# Antibody variants against a Holliday junction resolvase

The target is a Holliday junction resolvase, or possibly one domain of it, from the TACK group of archaea. Its site is largely helical, with adjoining strands and loops, and mixes charged side chains with exposed hydrophobic ones.

Target sequence: MSRGYVRGRYAEERLVAKLLTAGWIACRTPMSGGAAQVDVEAIKPSERRLALIEVKSTLKSSITIPVDSLEKMRARFESWYKHMMRDDWRVEYVLAVLWRVKGGRGFWTLKDIRGYVEQAKPLTARRDDKEWTWRP

Starting antibody Fv: VH: EVTLKESGPALVKPTQTLTLTCTFSGFSLSTSNVSLGWIRQPPGKALEWLANIYYNDTKAYNPSLKNRLTISKDTSKNQVVLTMTNMDPVDTATYYCARWYFFAFDVWGQGTMVTVSS VL: DIQMTQSPSSLSASVGDRVTITCLASEDIYKYLAWYQQKPGKAPKLLIYAADDLESGVPSRFSGSGSGTDYTLTISSLQPEDFATYYCQQYRRTPLTFGGGTKVEIK

Co-folded model of the target and the binder:
Amino acid sequence: MSRGYVRGRYAEERLVAKLLTAGWIACRTPMSGGAAQVDVEAIKPSERRLALIEVKSTLKSSITIPVDSLEKMRARFESWYKHMMRDDWRVEYVLAVLWRVKGGRGFWTLKDIRGYVEQAKPLTARRDDKEWTWRP
Amino acid sequence: EVTLKESGPALVKPTQTLTLTCTFSGFSLSTSNVSLGWIRQPPGKALEWLANIYYNDTKAYNPSLKNRLTISKDTSKNQVVLTMTNMDPVDTATYYCARWYFFAFDVWGQGTMVTVSS
Amino acid sequence: DIQMTQSPSSLSASVGDRVTITCLASEDIYKYLAWYQQKPGKAPKLLIYAADDLESGVPSRFSGSGSGTDYTLTISSLQPEDFATYYCQQYRRTPLTFGGGTKVEIK
């Protein structure tokens, strides 16, 4: 497996563990899910919440999320989950970035990106950005 | 019951700034995972989307009007405010506030007619 | 920007007629389409979302269909209260754009 795939998988597994601790039911999405794929899917039934999550891991101070990735998140909702609107579920689109540091643990930023997903507008996330914080 | 009501001036002079307020009830913008938008309709013409504001303060503007529009919210008052600068007679329209919930504008206000003339 | 072209711009029909209104998008909108009804002096009312999902409380004589760029609103048996202007609207991407409208008039 490439080094990029292993790092992507590691970041996703760490996020799933974090969400499980926060009371979510979460898993990594299978690679064979087709064009409507997100990295992690999670539900919190006690709060009637569904989160569709894109996961990134980087040593850089910024990362740009292309429109194609946002469109895949929206397509996943439309294909698999649109009927949850009938039951007053909250559907949340989340960008999770693991900001790695050399010789350190790094840290996560979690952002509610529904506005960018629905605008079909690219998003640049920055290491020091505190806007639109998503709280698990 | 969800309701929205637009308020603002019925008459504005060219070059002046229009301020419209949408007052809503029956839901909370901060907790219901929705957005609110503004749409206008010139007399006898089609609908034109202006702007949306999301619960998390993300904003979307019609790019043809972006430099003229500002949208903001005051969740403690259940209000969303649209400001449109440099009004012109072609901006004469009925202005609607509407709630966006993933797939559509599902609840609309009654609209407020704004006429721009000398 | 995604342009929405509605046809016809107007039509005349009788109560009981089957009415079909079409909406053509300038690019694939992946069923991200809503239909609204507007009566004179009133705000638009949502009928259909996601191209073919009927909004709660809307009579079953209304239906939507289509995919890609081509979408259709059908009224299976026109009623007196259905004489109105109908608009499609895409939400695939901003700016959100509406069709020019179709006025349905009594014959």

All structures and binding effects described here are computed, not measured. Numbering runs sequentially along each chain instead of following an antibody scheme. Antibody residues are labelled heavy or light, and unlabelled residues belong to the target.

At the start, heavy F102 and heavy F103 cover F77 and M85, heavy CDR-H2 lies along the stretch from D112 to Q119, and the light chain faces E71, R74, E78 and K82. Each mutant is built on and compared with the template, the best design so far.

Mutant 1. Light Y91E, in CDR-L3, makes predicted binding far weaker. The tyrosine's backbone hydrogen-bonds to R74, but the mutant cannot be placed reliably on the target, so its contacts are unknown. One possibility is that a negative charge is unwelcome near a helix that also carries E71 and E78. The starting design remains the template.

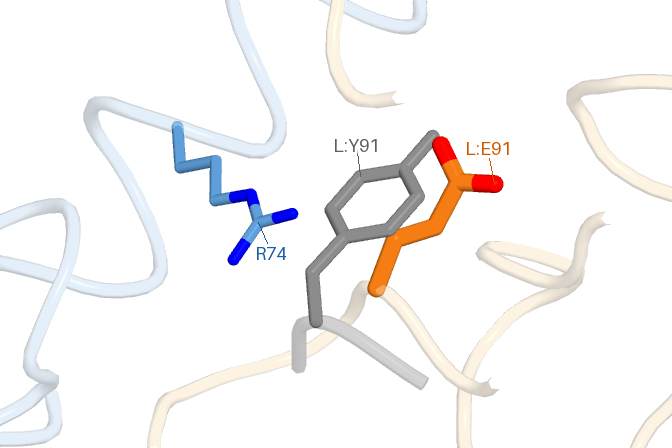
Light Y91E near R74, with the old side chain gray, the new one orange and the target blue. Here and below, any dashes link polar atoms that lie close in one sampled model; some don't hold up in repeat predictions, and the text doesn't count them.

Mutant 2. Heavy Y101R, in CDR-H3, is expected to enhance affinity. The tyrosine rests against M85, whereas the arginine hydrogen-bonds through its backbone to R114. Since that bond does not use the side chain, the benefit may come from how the loop settles more than from the added charge. This mutant becomes the template.

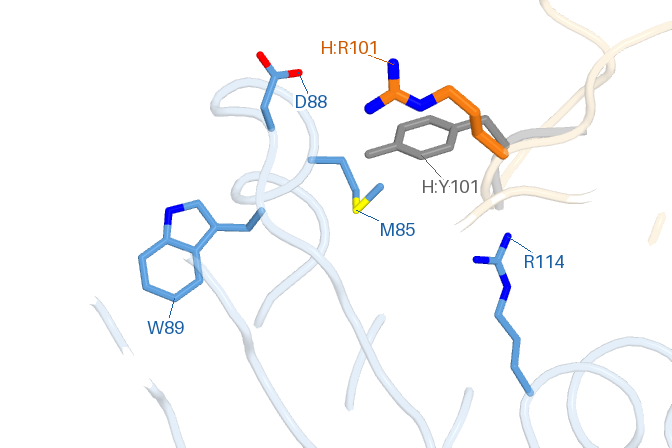
Heavy Y101R with M85, D88, W89 and R114.

Mutant 3. Heavy T31N in CDR-H1 and heavy K59V in CDR-H2 are together predicted to be harmful. Heavy position 31 only grazes R90 either way, and heavy position 59 keeps its backbone hydrogen bond to Q119. Elsewhere, the heavy chain gains contacts with W89 and R114, while light T94 loses its backbone-to-backbone bond with Q119. That loss may matter, but the local contacts do not explain the result. Neither swap is kept.

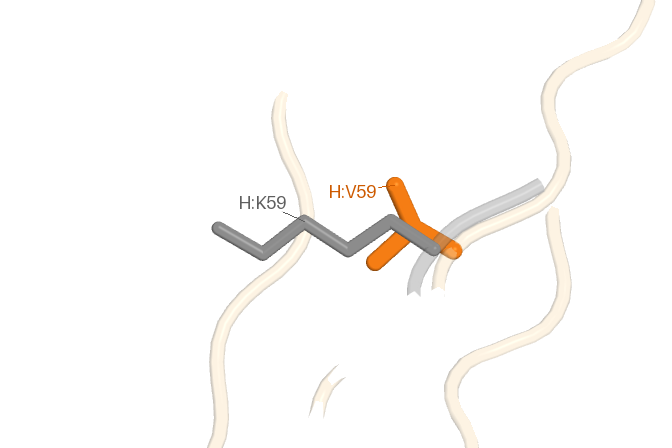
Heavy K59V, with no target residue near enough to draw.

Mutant 4. With heavy N33T in CDR-H1 and light T94V in CDR-L3, predicted binding is much weaker. Heavy T33 still touches R90 and R114 but lacks the asparagine's hydrogen bond to the V91 backbone. Light V94, with a methyl in place of threonine's hydroxyl, stays against Q119 but no longer hydrogen-bonds to it. Heavy T58 also loses its bond to W132. Either swap could be responsible, and both are dropped.

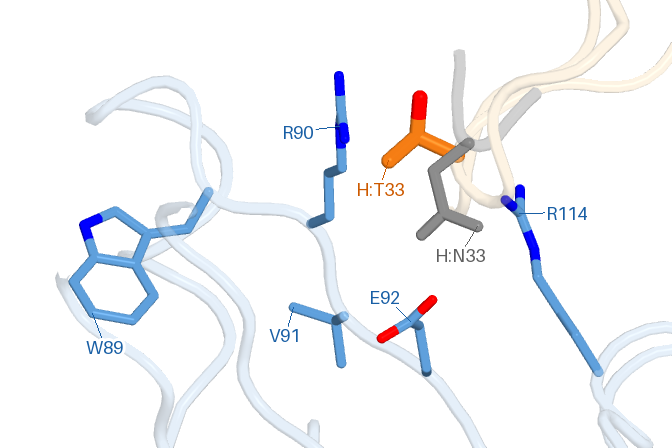
Heavy N33T with W89, R90, V91, E92 and R114.

Mutant 5. Pairing heavy T58F in CDR-H2 with light L96W in CDR-L3 is predicted to be helpful. The phenylalanine gives up threonine's hydrogen bond to W132 and spreads across G115, Y116, Q119 and W132. The tryptophan reaches Q119, where leucine makes no lasting contact, and heavy Y54 gains a hydrogen bond to that same glutamine. The larger rings plausibly fill spare room, outweighing lost backbone bonds to R114. Both swaps enter the template.

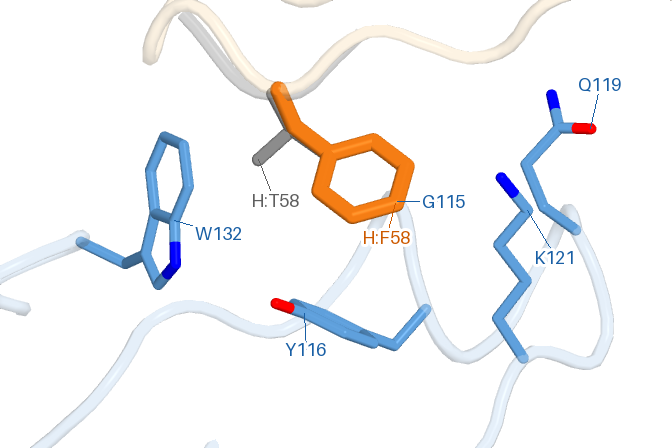
Heavy T58F with G115, Y116, Q119, K121 and W132.

Mutant 6. Light Y30K in CDR-L1 and light T94S in CDR-L3 make predicted binding stronger. The tyrosine has no persistent partner, while the long, positively charged lysine forms a salt bridge with E71. Serine keeps a hydroxyl, still hydrogen-bonds to Q119, and pairs backbone to backbone with it. Both changes look favorable, though their shares cannot be separated, and both are carried forward.

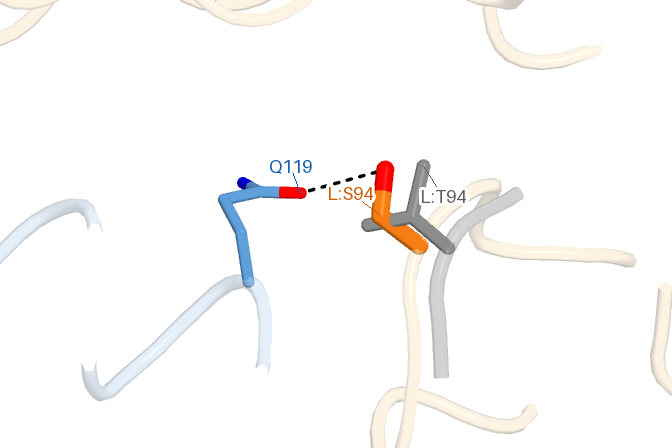
Light T94S beside Q119.

Mutant 7. Heavy N33S is predicted to be harmless, with no clear gain. Serine preserves the contact with R90 and the hydrogen bonds to R114 and the V91 backbone. The bond to W89 goes, perhaps offset by new backbone bonds from heavy T31 to R90 and heavy R101 to R114. The template keeps its asparagine.

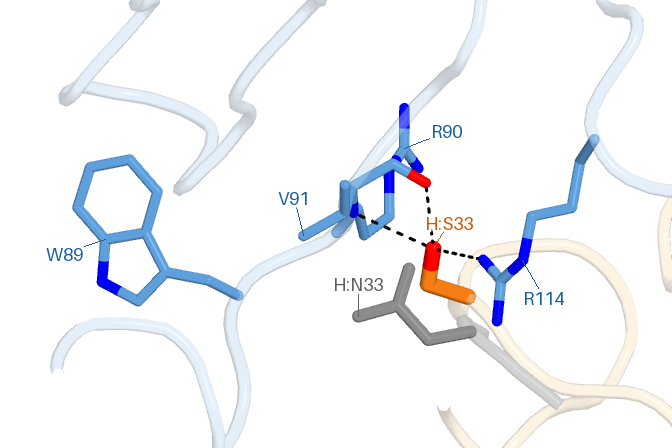
Heavy N33S with W89, R90, V91 and R114.

Mutant 8. Heavy N56M in CDR-H2, combined with heavy F102M in CDR-H3, is expected to reduce affinity. Heavy M56 lies against D112, R114 and W132 but loses the asparagine's hydrogen bond to the D112 backbone. Heavy M102 retains the ring's neighbors, F77, M85 and V91, and adds Y93 and R114. Touching more residues need not mean fitting better: methionine's flexibility may carry a cost, as may the loss of a salt bridge between light R93 and E71. The template stands.

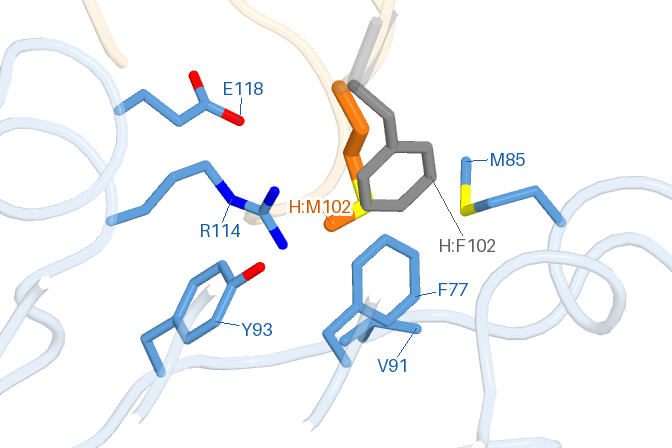
Heavy F102M with F77, M85, V91, Y93, R114 and E118.

Mutant 9. Heavy F58S with light W96L gives an antibody that is less likely to bind, by the model. The small serine touches W132 but leaves G115 and Y116, and the restored leucine falls short of Q119. Heavy Y54 also loses its hydrogen bond to Q119. This supports the value of the two rings without showing which matters more, and both stay in the template.

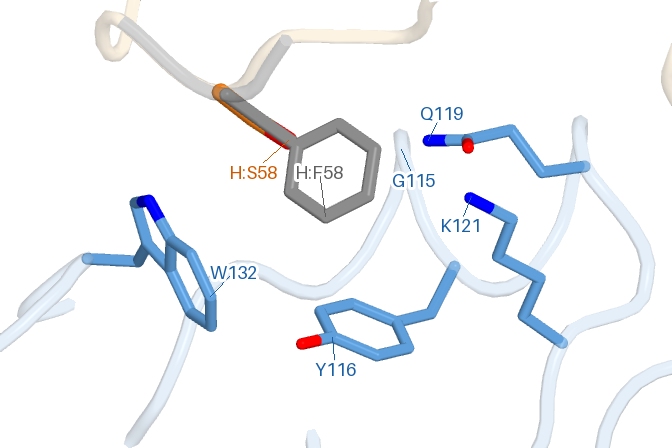
Heavy F58S with G115, Y116, Q119, K121 and W132.

Mutant 10. Heavy N33E and, in CDR-H3, heavy F103M leave predicted binding about the same. The glutamate leans on R90 and R114, but forfeits the asparagine's hydrogen bonds and sits near the similarly charged E92. The methionine keeps F77 and K82 while adding E78 and M85. A loss and a gain may cancel, or both swaps may be mild. Neither is adopted.

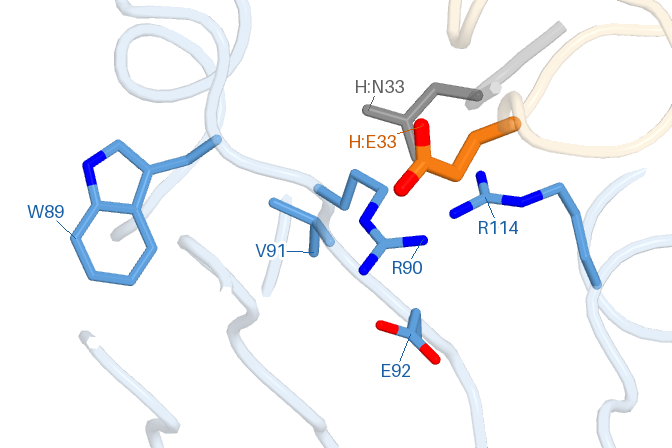
Heavy N33E with W89, R90, V91, E92 and R114.

Mutant 11. Heavy N33S plus light Y91H is expected to have little effect on affinity. Here the serine bonds to the W89 backbone and to R114, while histidine maintains the tyrosine's backbone bond to R74. The salt bridge from light K30 to E71 disappears without an evident penalty. Set beside mutant 1, this suggests that light position 91 accepts another ring more readily than an acid. The template is unchanged.

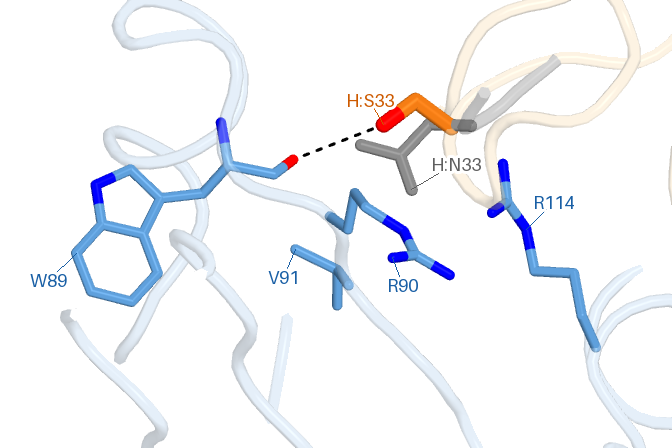
Heavy N33S beside W89, R90, V91 and R114.

Mutant 12. Light Y49N, a framework swap, is predicted to be neutral. The tyrosine only brushes R86, whereas asparagine hydrogen-bonds to K82, and heavy R101 picks up a bond to the D87 backbone. Such bonds may earn little because they replace bonds to water. The swap is not retained.

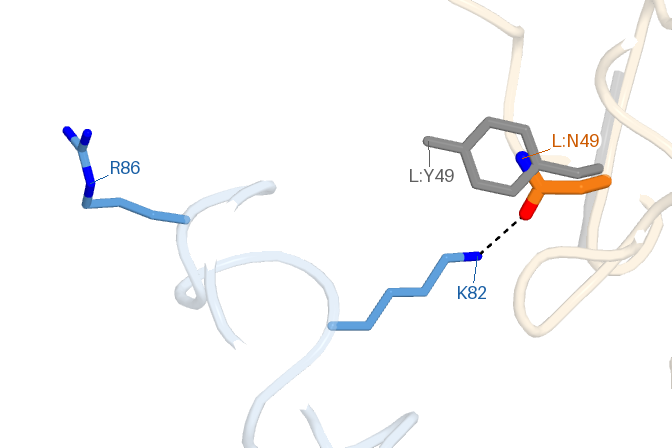
Light Y49N with K82 and R86.

Mutant 13. When heavy F58D accompanies light S94V, predicted binding is weaker. Aspartate hydrogen-bonds to the G115 backbone but abandons Y116 and W132. Valine again touches Q119 without hydrogen-bonding, and light R93 loses its salt bridge with E71. The parallel with mutant 4 casts suspicion on valine, although removing the ring could be just as important. Both swaps are set aside.

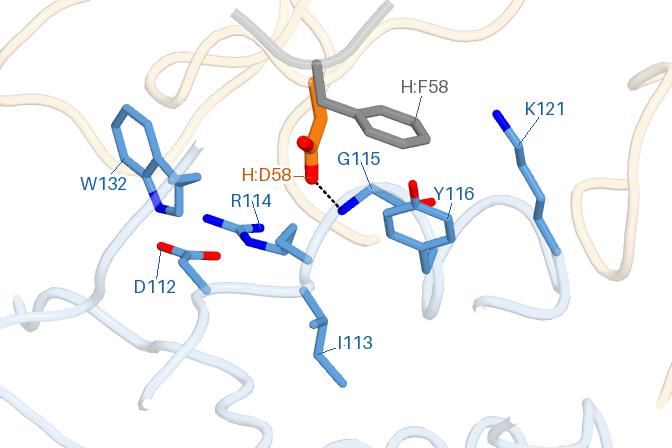
Heavy F58D with D112 through Y116, K121 and W132.

Mutant 14. Heavy N33Q leaves expected affinity essentially level. The longer amide holds on to R90 and the V91 backbone and reaches E92, while its own backbone still bonds to R114. The new bond to E92 may compensate for the side-chain bonds lost at W89 and R114. The template stays as it is.

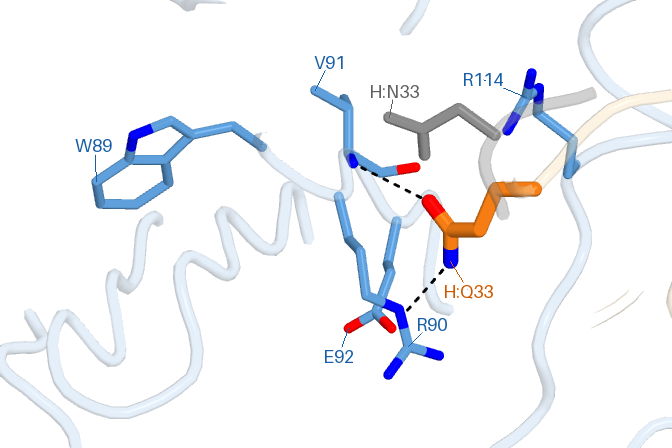
Heavy N33Q with W89, R90, V91, E92 and R114.

The best design overall is mutant 6, which carries heavy T58F, heavy Y101R, light Y30K, light T94S and light L96W. Its predicted binding is far stronger than the starting design's, and its interface is modelled with confidence.

Final sequence: VH: EVTLKESGPALVKPTQTLTLTCTFSGFSLSTSNVSLGWIRQPPGKALEWLANIYYNDFKAYNPSLKNRLTISKDTSKNQVVLTMTNMDPVDTATYYCARWRFFAFDVWGQGTMVTVSS VL: DIQMTQSPSSLSASVGDRVTITCLASEDIKKYLAWYQQKPGKAPKLLIYAADDLESGVPSRFSGSGSGTDYTLTISSLQPEDFATYYCQQYRRSPWTFGGGTKVEIK

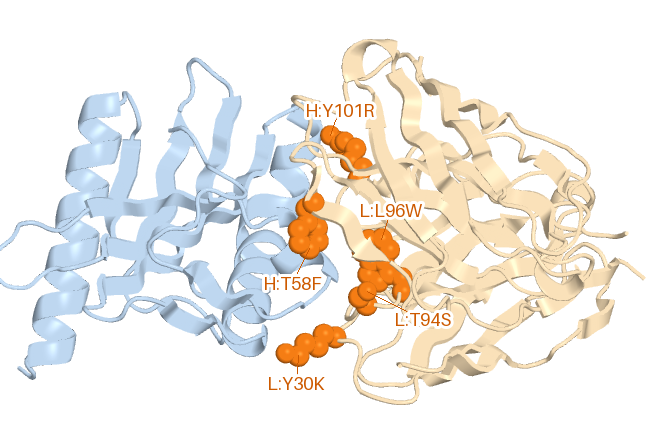
The final complex, with the target pale blue, the antibody pale orange and side chains that differ from the start as orange spheres.

Against this target, the predictions favor broad aromatic contact supported by hydrogen bonds. Heavy F58 covers G115, Y116 and W132, and light W96 meets Q119, with the evidence supporting these rings as a pair. Heavy F102 and heavy F103 occupy the hydrophobic patch around F77. Heavy Y54 and heavy W100 hydrogen-bond to E118, and heavy Y55 and heavy N56 to D112, though none is tested alone. Arginine is preferred to tyrosine at heavy position 101, where it ends up bonding to the M85 backbone.

On the light chain, the predictions favor complementary charge, with light K30, light R92 and light R93 facing E71 and light D53 facing K82. They also favor a ring at light position 91 and a small hydroxyl side chain at light position 94. Heavy position 33 is more permissive, accepting serine or glutamine in place of asparagine.

The clearest thing to avoid is glutamate at light position 91. Paired swaps also argue against valine at light position 94, small polar residues at heavy position 58, and methionines at heavy positions 56 and 102 together. Heavy N33T and the combination of heavy T31N with heavy K59V likewise appear only in mutants with weaker predicted binding.